Student: The target is a bacterial carrier domain-containing protein.

Target sequence: MTEQEIFAVLRRHLLDVLPELDESRIQLDRSMKDLGANSIDRMDVVIGVQDELGVNVPTSAMKDVHDLRSLVVALQAHS

Starting binder: SRNRSIEEIIERFKQFLVKVAKDEQEIIEYITYFFEDDEDDENAELQKKIARKILKLAMEEVRKRNQ

Folding the sequences together gives this model.
């Protein structure tokens, strides 16, 4: 899958978990914390995206994730 | 989703960790990564309780699987 396709999946899960989130704030240079996601929200999004894509990102790769772009890159690298 | 009950969250997160983590150490690392930044959040206490419950249940299941 392309990065653009993965980002579309991530955007949908963010809106599902944070229903009051303004879609225009979902930009690749933002973190989930910047968007108002607490610890449960962030894990919920990541589980949902990994399940939909059929990928498993190891903890060693997750430690490099700090914004939506790095999350998309990590998801793509392990797909 | 914010529509999930606490019990649904715990079961969902536990199932995920048991599926993806290779050992108990990796379960601890996943929980630490997601739950480490809630120092001054009014909901921080509830999130710690949830994290501890998920950790306990996932660890118990992995231990039984490895015996």
């Amino acid at each position: 899958m392309t990065e653009q396709e993965i980002f579309a999946v991530l955007r949908r899960h963010l809106l599902d978990v944070l229903p009051e989130l303004d879609e225009s704030r979902i930009q690749l240079d933002r973190s989930m914390k910047d968007l108002g996601a607490n610890s449960i929200d962030r894990m919920d999004v990541v589980i949902g995206v990994q399940d939909e894509l059929g990928v498993n990102v190891p903890t060693s790769a997750m430690k490099d994730v700090h914004d939506l772009r790095s999350l998309v890159v990590a998801l793509q690298a392990h797909s | 989703s914010r529509n999930r009950s606490i019990e649904e969250i715990i079961e969902r997160f536990k199932q995920f960790l048991v599926k993806v983590a290779k050992d108990e150490q990796e379960i601890i690392e996943y929980i630490t990564y997601f739950f480490e930044d809630d120092e001054d959040d009014e909901n921080a206490e509830l999130q710690k309780k949830i994290a501890r419950k998920i950790l306990k249940l996932a660890m118990e299941e992995v231990r039984k699987r490895n015996q």

All structures and binding changes here are computed predictions, not measurements.

What happens with glutamine in place of the binder's Glu29 and aspartate in place of its Phe35?

Tutor: Glu29 hydrogen-bonds to target Thr59, and Phe35 rests against target Ser39 and Ile40. Computed binding goes down sharply. Gln29 touches Thr59 without the bond, Asp35 makes no lasting contact, and binder Phe34 and Asp38 lose hydrogen bonds to Ser39. Putting a charge beside nonpolar Ile40 is a plausible cause, though the mutations come together.

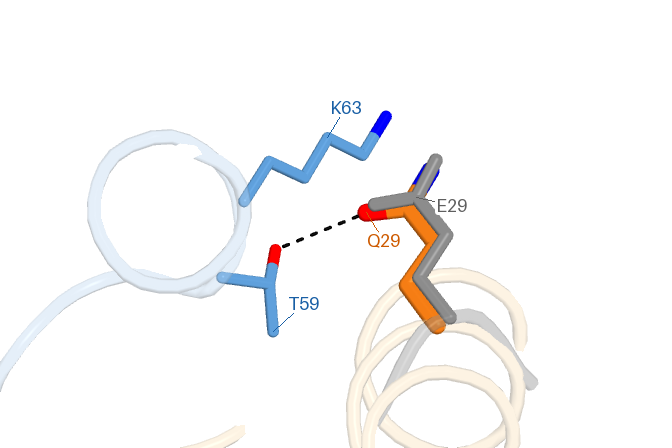
Glutamine in place of Glu29 near target Thr59 and Lys63, with the old side chain gray, the new one orange and target residues blue. Only one of the repeated predictions is pictured each time, with dashes for its possible hydrogen bonds; some don't hold up in repeat predictions, and the text doesn't count them.

Student: What about tyrosine in place of Phe13, on the binder's first helix?

Tutor: Phe13 lies against target Ile40, Met43, Asp44 and Ile47. Here computed binding goes down. Tyrosine keeps those contacts and adds hydrogen bonds to the backbone of Ile40 and Asp44. Burying its hydroxyl may cost more than those bonds repay.

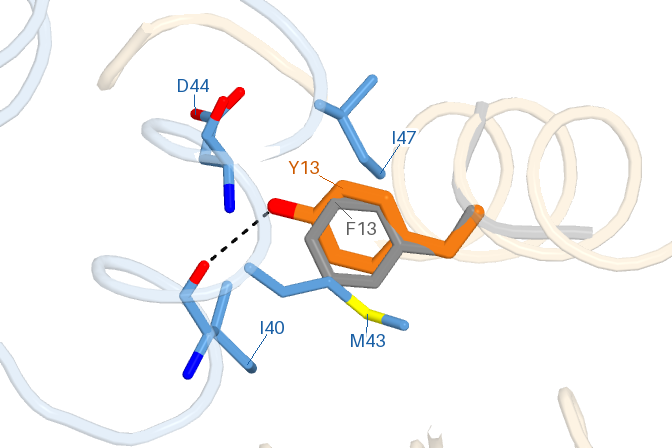
Tyrosine in place of Phe13, with target Ile40, Met43, Asp44 and Ile47.

Student: And glycine in place of Ser1, with asparagine in place of Tyr33?

Tutor: Ser1 makes a backbone hydrogen bond with target Asp44. Tyr33, on the second helix, covers target Met62 and Lys63 and bonds to the backbone of Met62 and Val65. Computed binding goes far down. Gly1 loses its contact, and Asn33 only grazes Met62. Lost nonpolar bulk at 33 may be responsible, but the design doesn't isolate it.

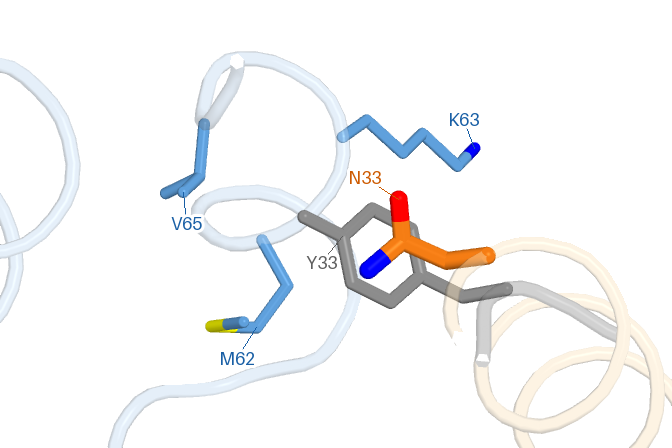
Asparagine in place of Tyr33, with target Met62, Lys63 and Val65.

Student: How about phenylalanine in place of Tyr30 and leucine in place of Phe34?

Tutor: Both are on the second helix. Tyr30 bonds to the backbone of target Val57 and touches Thr59, while Phe34 nestles against target Arg42, Met43 and Val46. The pair sends computed binding down. Phe30 meets target Met43, Thr59 and Met62 but lacks the hydrogen bond, and Leu34 keeps Met43 but no longer lies against Arg42 or Val46. Either loss could matter.

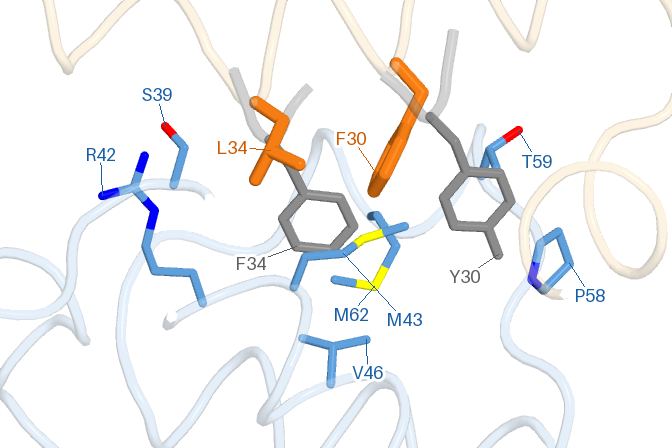
Leucine in place of Phe34 and phenylalanine in place of Tyr30, with target residues including Arg42, Met43, Val46 and Thr59.

Student: What does aspartate in place of Glu29 do?

Tutor: Glu29 touches and hydrogen-bonds to target Thr59. Computed binding stays about level, so the starting design remains the running best. The shorter aspartate keeps the touch without the bond, suggesting that bond is worth little.

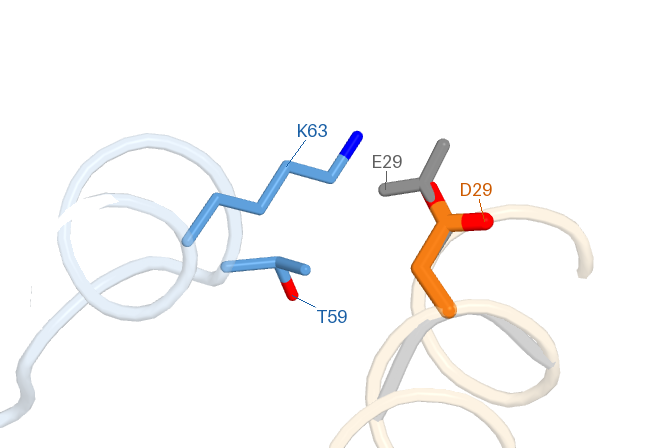
Aspartate in place of Glu29, with target Thr59 and Lys63.

Student: And leucine in place of Tyr33?

Tutor: That ring covers target Met62 and Lys63 and bonds to the nearby backbone. Computed binding hardly moves, and the mutation isn't kept. Leucine touches Lys63, while binder Phe34 picks up Met62 and binder Glu36 forms a salt bridge with target Arg42. A sizeable nonpolar side chain seems sufficient, perhaps because its neighbors compensate.

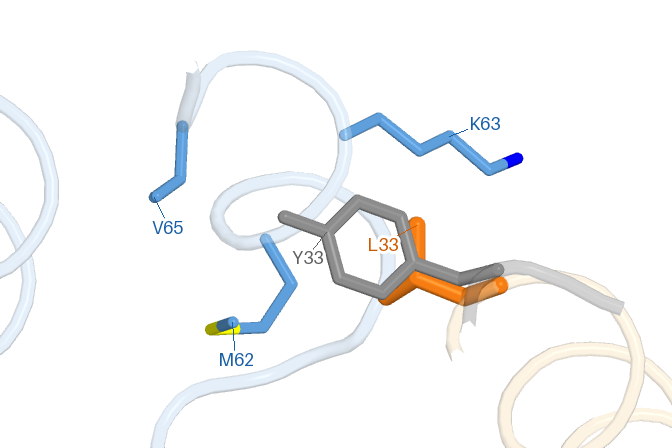
Leucine in place of Tyr33, with target Met62, Lys63 and Val65.

Student: What about arginine in place of Lys19, with serine in place of Ala21?

Tutor: Lys19, on the first helix, forms a salt bridge with target Asp51. Ala21, in a loop, has no lasting target contact. Computed binding goes up, and this design becomes the running best. Arg19 keeps the bridge and hydrogen-bonds to target Asn56, while Ser21 stays off the interface. Binder Tyr30 also gains a bond to target Gln50 and contact with Pro58 and Met62. Arginine's broad charged tip can serve neighboring partners at once, which may explain the gain, though serine could contribute indirectly.

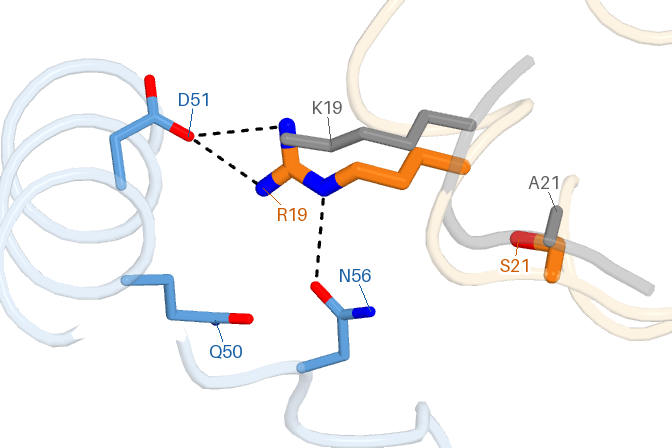
Arginine in place of Lys19 and serine in place of Ala21, with target Gln50, Asp51 and Asn56.

Student: Building on that, what does leucine in place of Glu26 do?

Tutor: Glu26, on the second helix, leans on target Thr59. Computed binding goes down steeply. Leucine scarcely reaches Thr59, binder Glu29 loses it, and binder Tyr30 loses target Pro58. The helix may sit less well against this stretch, although such small contact changes hardly explain so large a drop.

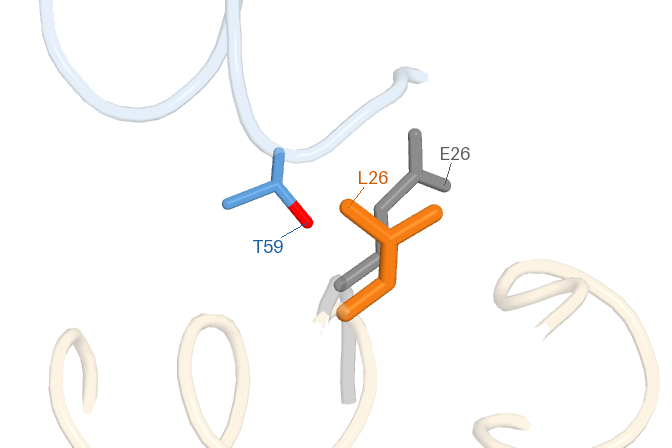
Leucine in place of Glu26, with target Thr59.

Student: And tyrosine in place of Arg12?

Tutor: From the first helix, Arg12 forms salt bridges with target Asp44 and Asp51 and lies along Ile47. Computed binding is essentially unchanged, so arginine stays. Tyrosine touches Ile47 and hydrogen-bonds to Asp51, which may offset the lost charge pairing.

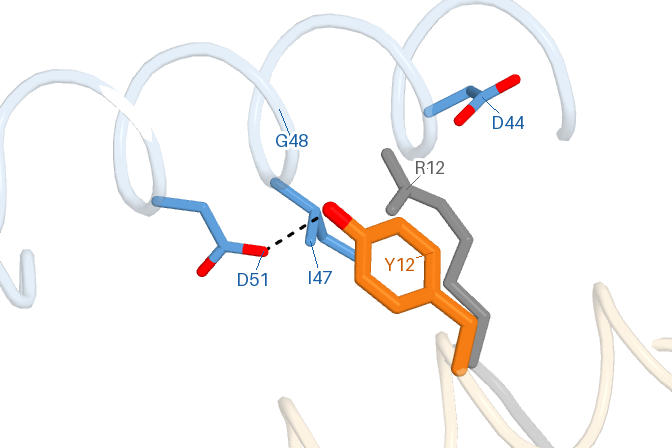
Tyrosine in place of Arg12, with target Asp44, Ile47, Gly48 and Asp51.

Student: How does tryptophan in place of Phe34 fare?

Tutor: Phe34 sits against target Arg42, Met43 and Val46. Computed binding goes down by a wide margin. Tryptophan reaches target Met32 and Met62 but gives up Met43, and binder Tyr30 loses its bond to target Gln50. This site probably needs a particular shape, and the larger ring may disturb the surrounding fit.

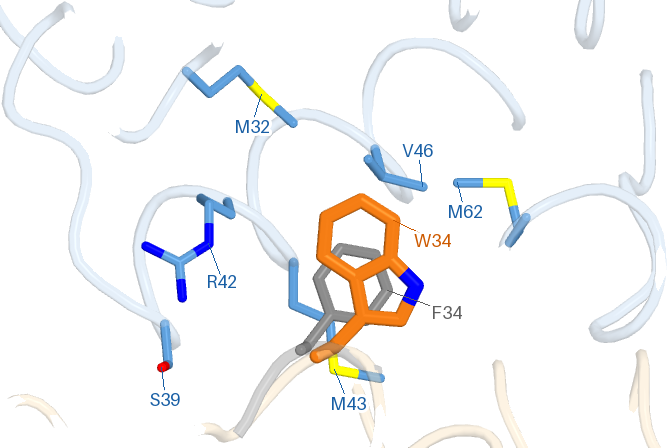
Tryptophan in place of Phe34, with target Met32, Ser39, Arg42, Met43, Val46 and Met62.

Student: What about arginine in place of the binder's Gln47?

Tutor: Gln47, on the third helix, touches target Asn38 and Ile40 and bonds to the backbone of Ser39. With this mutation computed binding goes up, so it joins the running best. Arg47 keeps Asn38 and Ile40 without the bond, and binder Glu39 now touches Asn38. The contacts don't clearly explain the gain, though positive charge may suit this acidic target.

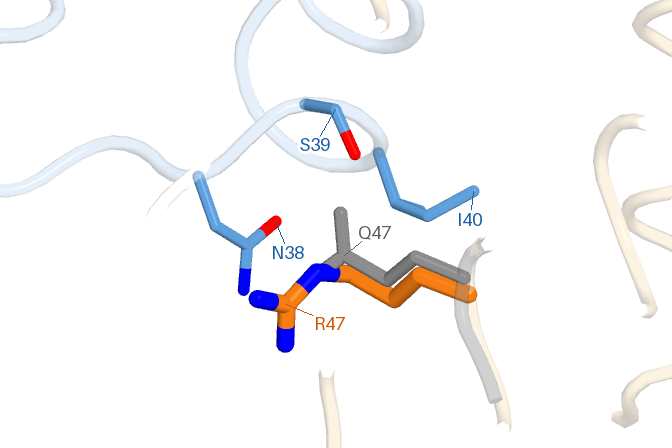
Arginine in place of Gln47, with target Asn38, Ser39 and Ile40.

Student: And tyrosine in place of Phe16, with tryptophan in place of Tyr30?

Tutor: Phe16, on the first helix, contacts target Met43, Ile47 and Gln50. Tyr30 bonds to target Gln50 and Val57 and covers Pro58, Thr59 and Met62. Computed binding holds about steady, and neither mutation is kept. Both new rings preserve the packing, and Tyr16 bonds to Gln50 while Trp30 loses the old hydrogen bonds. Aromatic coverage may be what counts, or opposite effects may cancel.

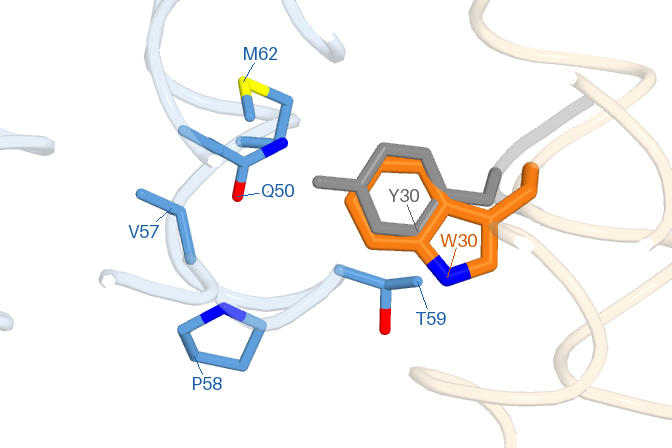
Tryptophan in place of Tyr30, with target Gln50, Val57, Pro58, Thr59 and Met62.

Student: What happens with leucine in place of Glu26 and histidine in place of Tyr33?

Tutor: Glu26 touches target Thr59, and Tyr33 contacts target Met62, Lys63 and the Val65 backbone. Computed binding goes down. Leu26 now touches Thr59 and makes a backbone hydrogen bond with it, while His33 retains only Met62. Leucine alone is harmful in the earlier design, so histidine can't be assigned the blame.

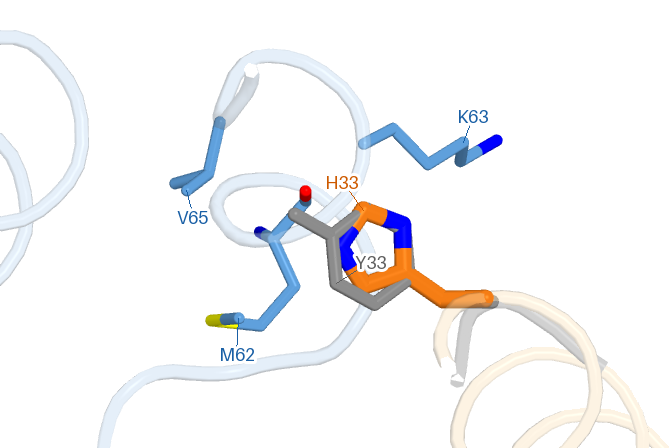
Histidine in place of Tyr33, with target Met62, Lys63 and Val65.

Student: How about lysine in place of Tyr30 and valine in place of Phe34?

Tutor: Tyr30 spans target Gln50, Val57, Pro58, Thr59 and Met62, and Phe34 meets target Arg42, Met43 and Val46. This design takes computed binding down. Lys30 merely brushes Thr59, and Val34 holds only Met43. Removing both rings probably leaves nonpolar surface uncovered, though their shares can't be separated.

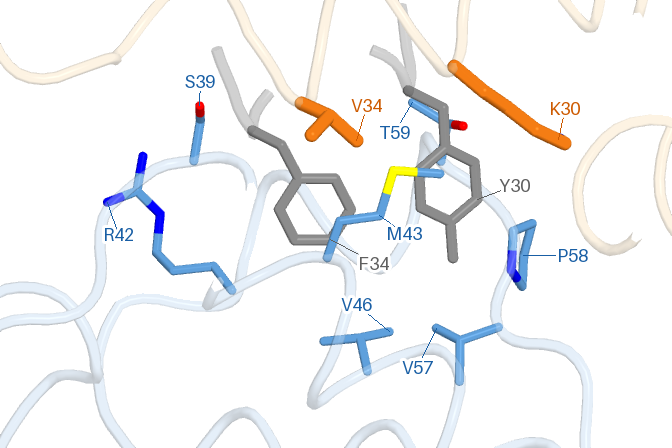
Valine in place of Phe34 and lysine in place of Tyr30, with target residues including Arg42, Met43, Val46 and Thr59.

Student: And glutamine in place of the binder's Asp38?

Tutor: This loop residue hydrogen-bonds to target Ser39. There is little change in computed binding, and aspartate stays. Gln38 has no lasting contact, but binder Glu39 bonds to the Ser39 backbone and binder Asp37 pairs with target Arg42. The loop seems able to compensate.

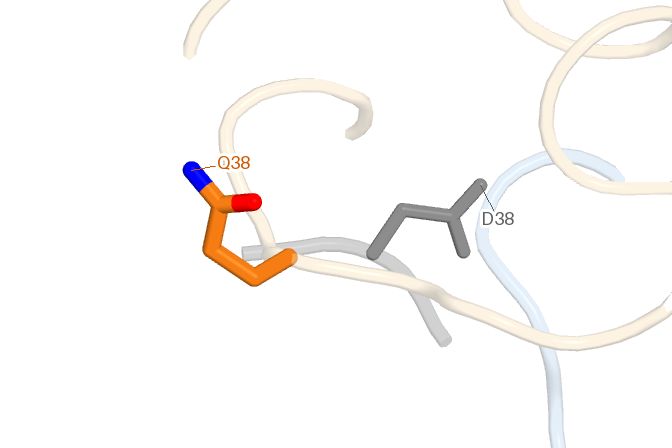
Glutamine in place of Asp38, with the old binder laid onto the new pose and no target residue close enough to draw.

Student: What does tyrosine in place of the binder's Glu39 do?

Tutor: Glu39, in the same loop, touches target Asn38. Computed binding comes out about the same, leaving the running best as it is. Tyrosine spreads over target Lys33, Gly36, Ala37 and Asn38, but binder Arg2 and Arg12 lose salt bridges to target Asp41 and Asp51, respectively. The gains and losses may balance.

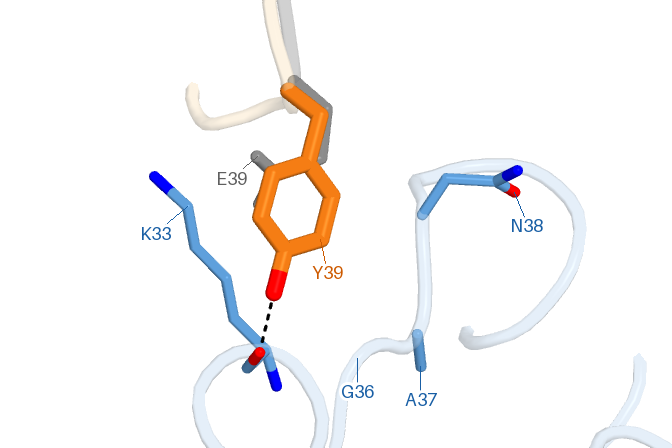
Tyrosine in place of Glu39, with target Lys33, Gly36, Ala37 and Asn38.

Student: What about histidine in place of Phe16 and valine in place of Phe35?

Tutor: Phe16 covers target Met43, Ile47 and Gln50, and Phe35 covers target Ser39 and Ile40. Computed binding goes down heavily. His16 keeps only Ile47, Val35 just skims Ser39 and Met43, and binder Arg12 loses its bridge to target Asp44. Together the smaller side chains probably loosen the hydrophobic center of the interface.

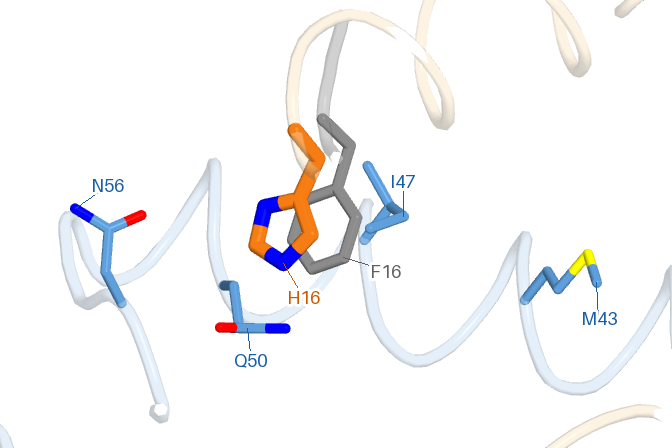
Histidine in place of Phe16, with target Met43, Ile47, Gln50 and Asn56.

Student: And tyrosine in place of Phe13, with lysine in place of Glu26?

Tutor: Phe13 rests on target Ile40, Met43, Asp44 and Ile47, and Glu26 on target Thr59. Computed binding goes down. Both new residues keep those contacts and add hydrogen bonds involving backbone, but binder Ile9 loses Ile40 and binder Phe16 loses Met43. Tyrosine alone is already unfavorable, so its buried hydroxyl could account for this, leaving lysine's effect unclear.

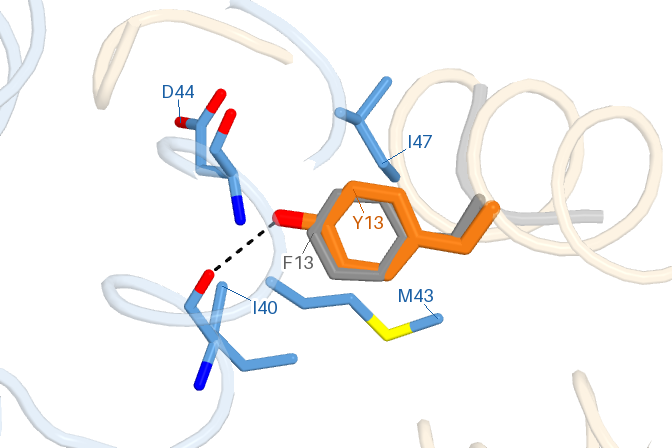
Tyrosine in place of Phe13, shown with target Ile40, Met43, Asp44 and Ile47.

Student: Which design is best overall?

Tutor: The one with arginine in place of Lys19, serine in place of Ala21 and arginine in place of Gln47. Its computed binding is far above that of the start, and its interface is predicted with confidence.

Final binder: SRNRSIEEIIERFKQFLVRVSKDEQEIIEYITYFFEDDEDDENAELRKKIARKILKLAMEEVRKRNQ

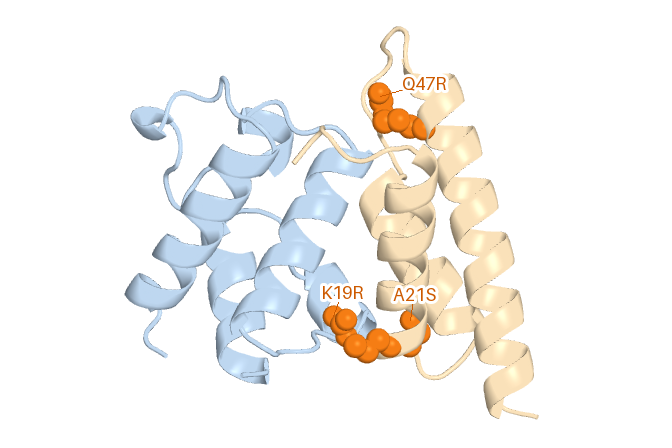
The final complex, with the target pale blue, the binder pale orange and side chains that differ from the start as orange spheres.

Student: So what does this target want from a binder?

Tutor: The predictions favor an aromatic center, with binder Phe13, Phe16, Phe34 and Phe35 covering the nonpolar patch of target Ile40, Met43, Val46 and Ile47. Beside it they favor a ring at binder position 30 and a bulky residue, tyrosine or leucine, at 33, facing the target stretch from Pro58 to Lys63. Around the edge they favor arginine at binder position 47, by target Asn38 and Ile40, and at 19, by target Asp51 and Asn56, although that gain appears only together with Ser21. Binder positions 12, 29, 38 and 39 tolerate the single replacements tried.

They disfavor a hydroxyl on the binder's ring at 13, tryptophan at 34 and leucine at 26, as well as the paired mutations that trade central rings for smaller or charged side chains. Extra hydrogen bonds or contacts alone don't reliably raise computed binding, so the predictions favor preserving the fit of the center while adjusting its polar rim.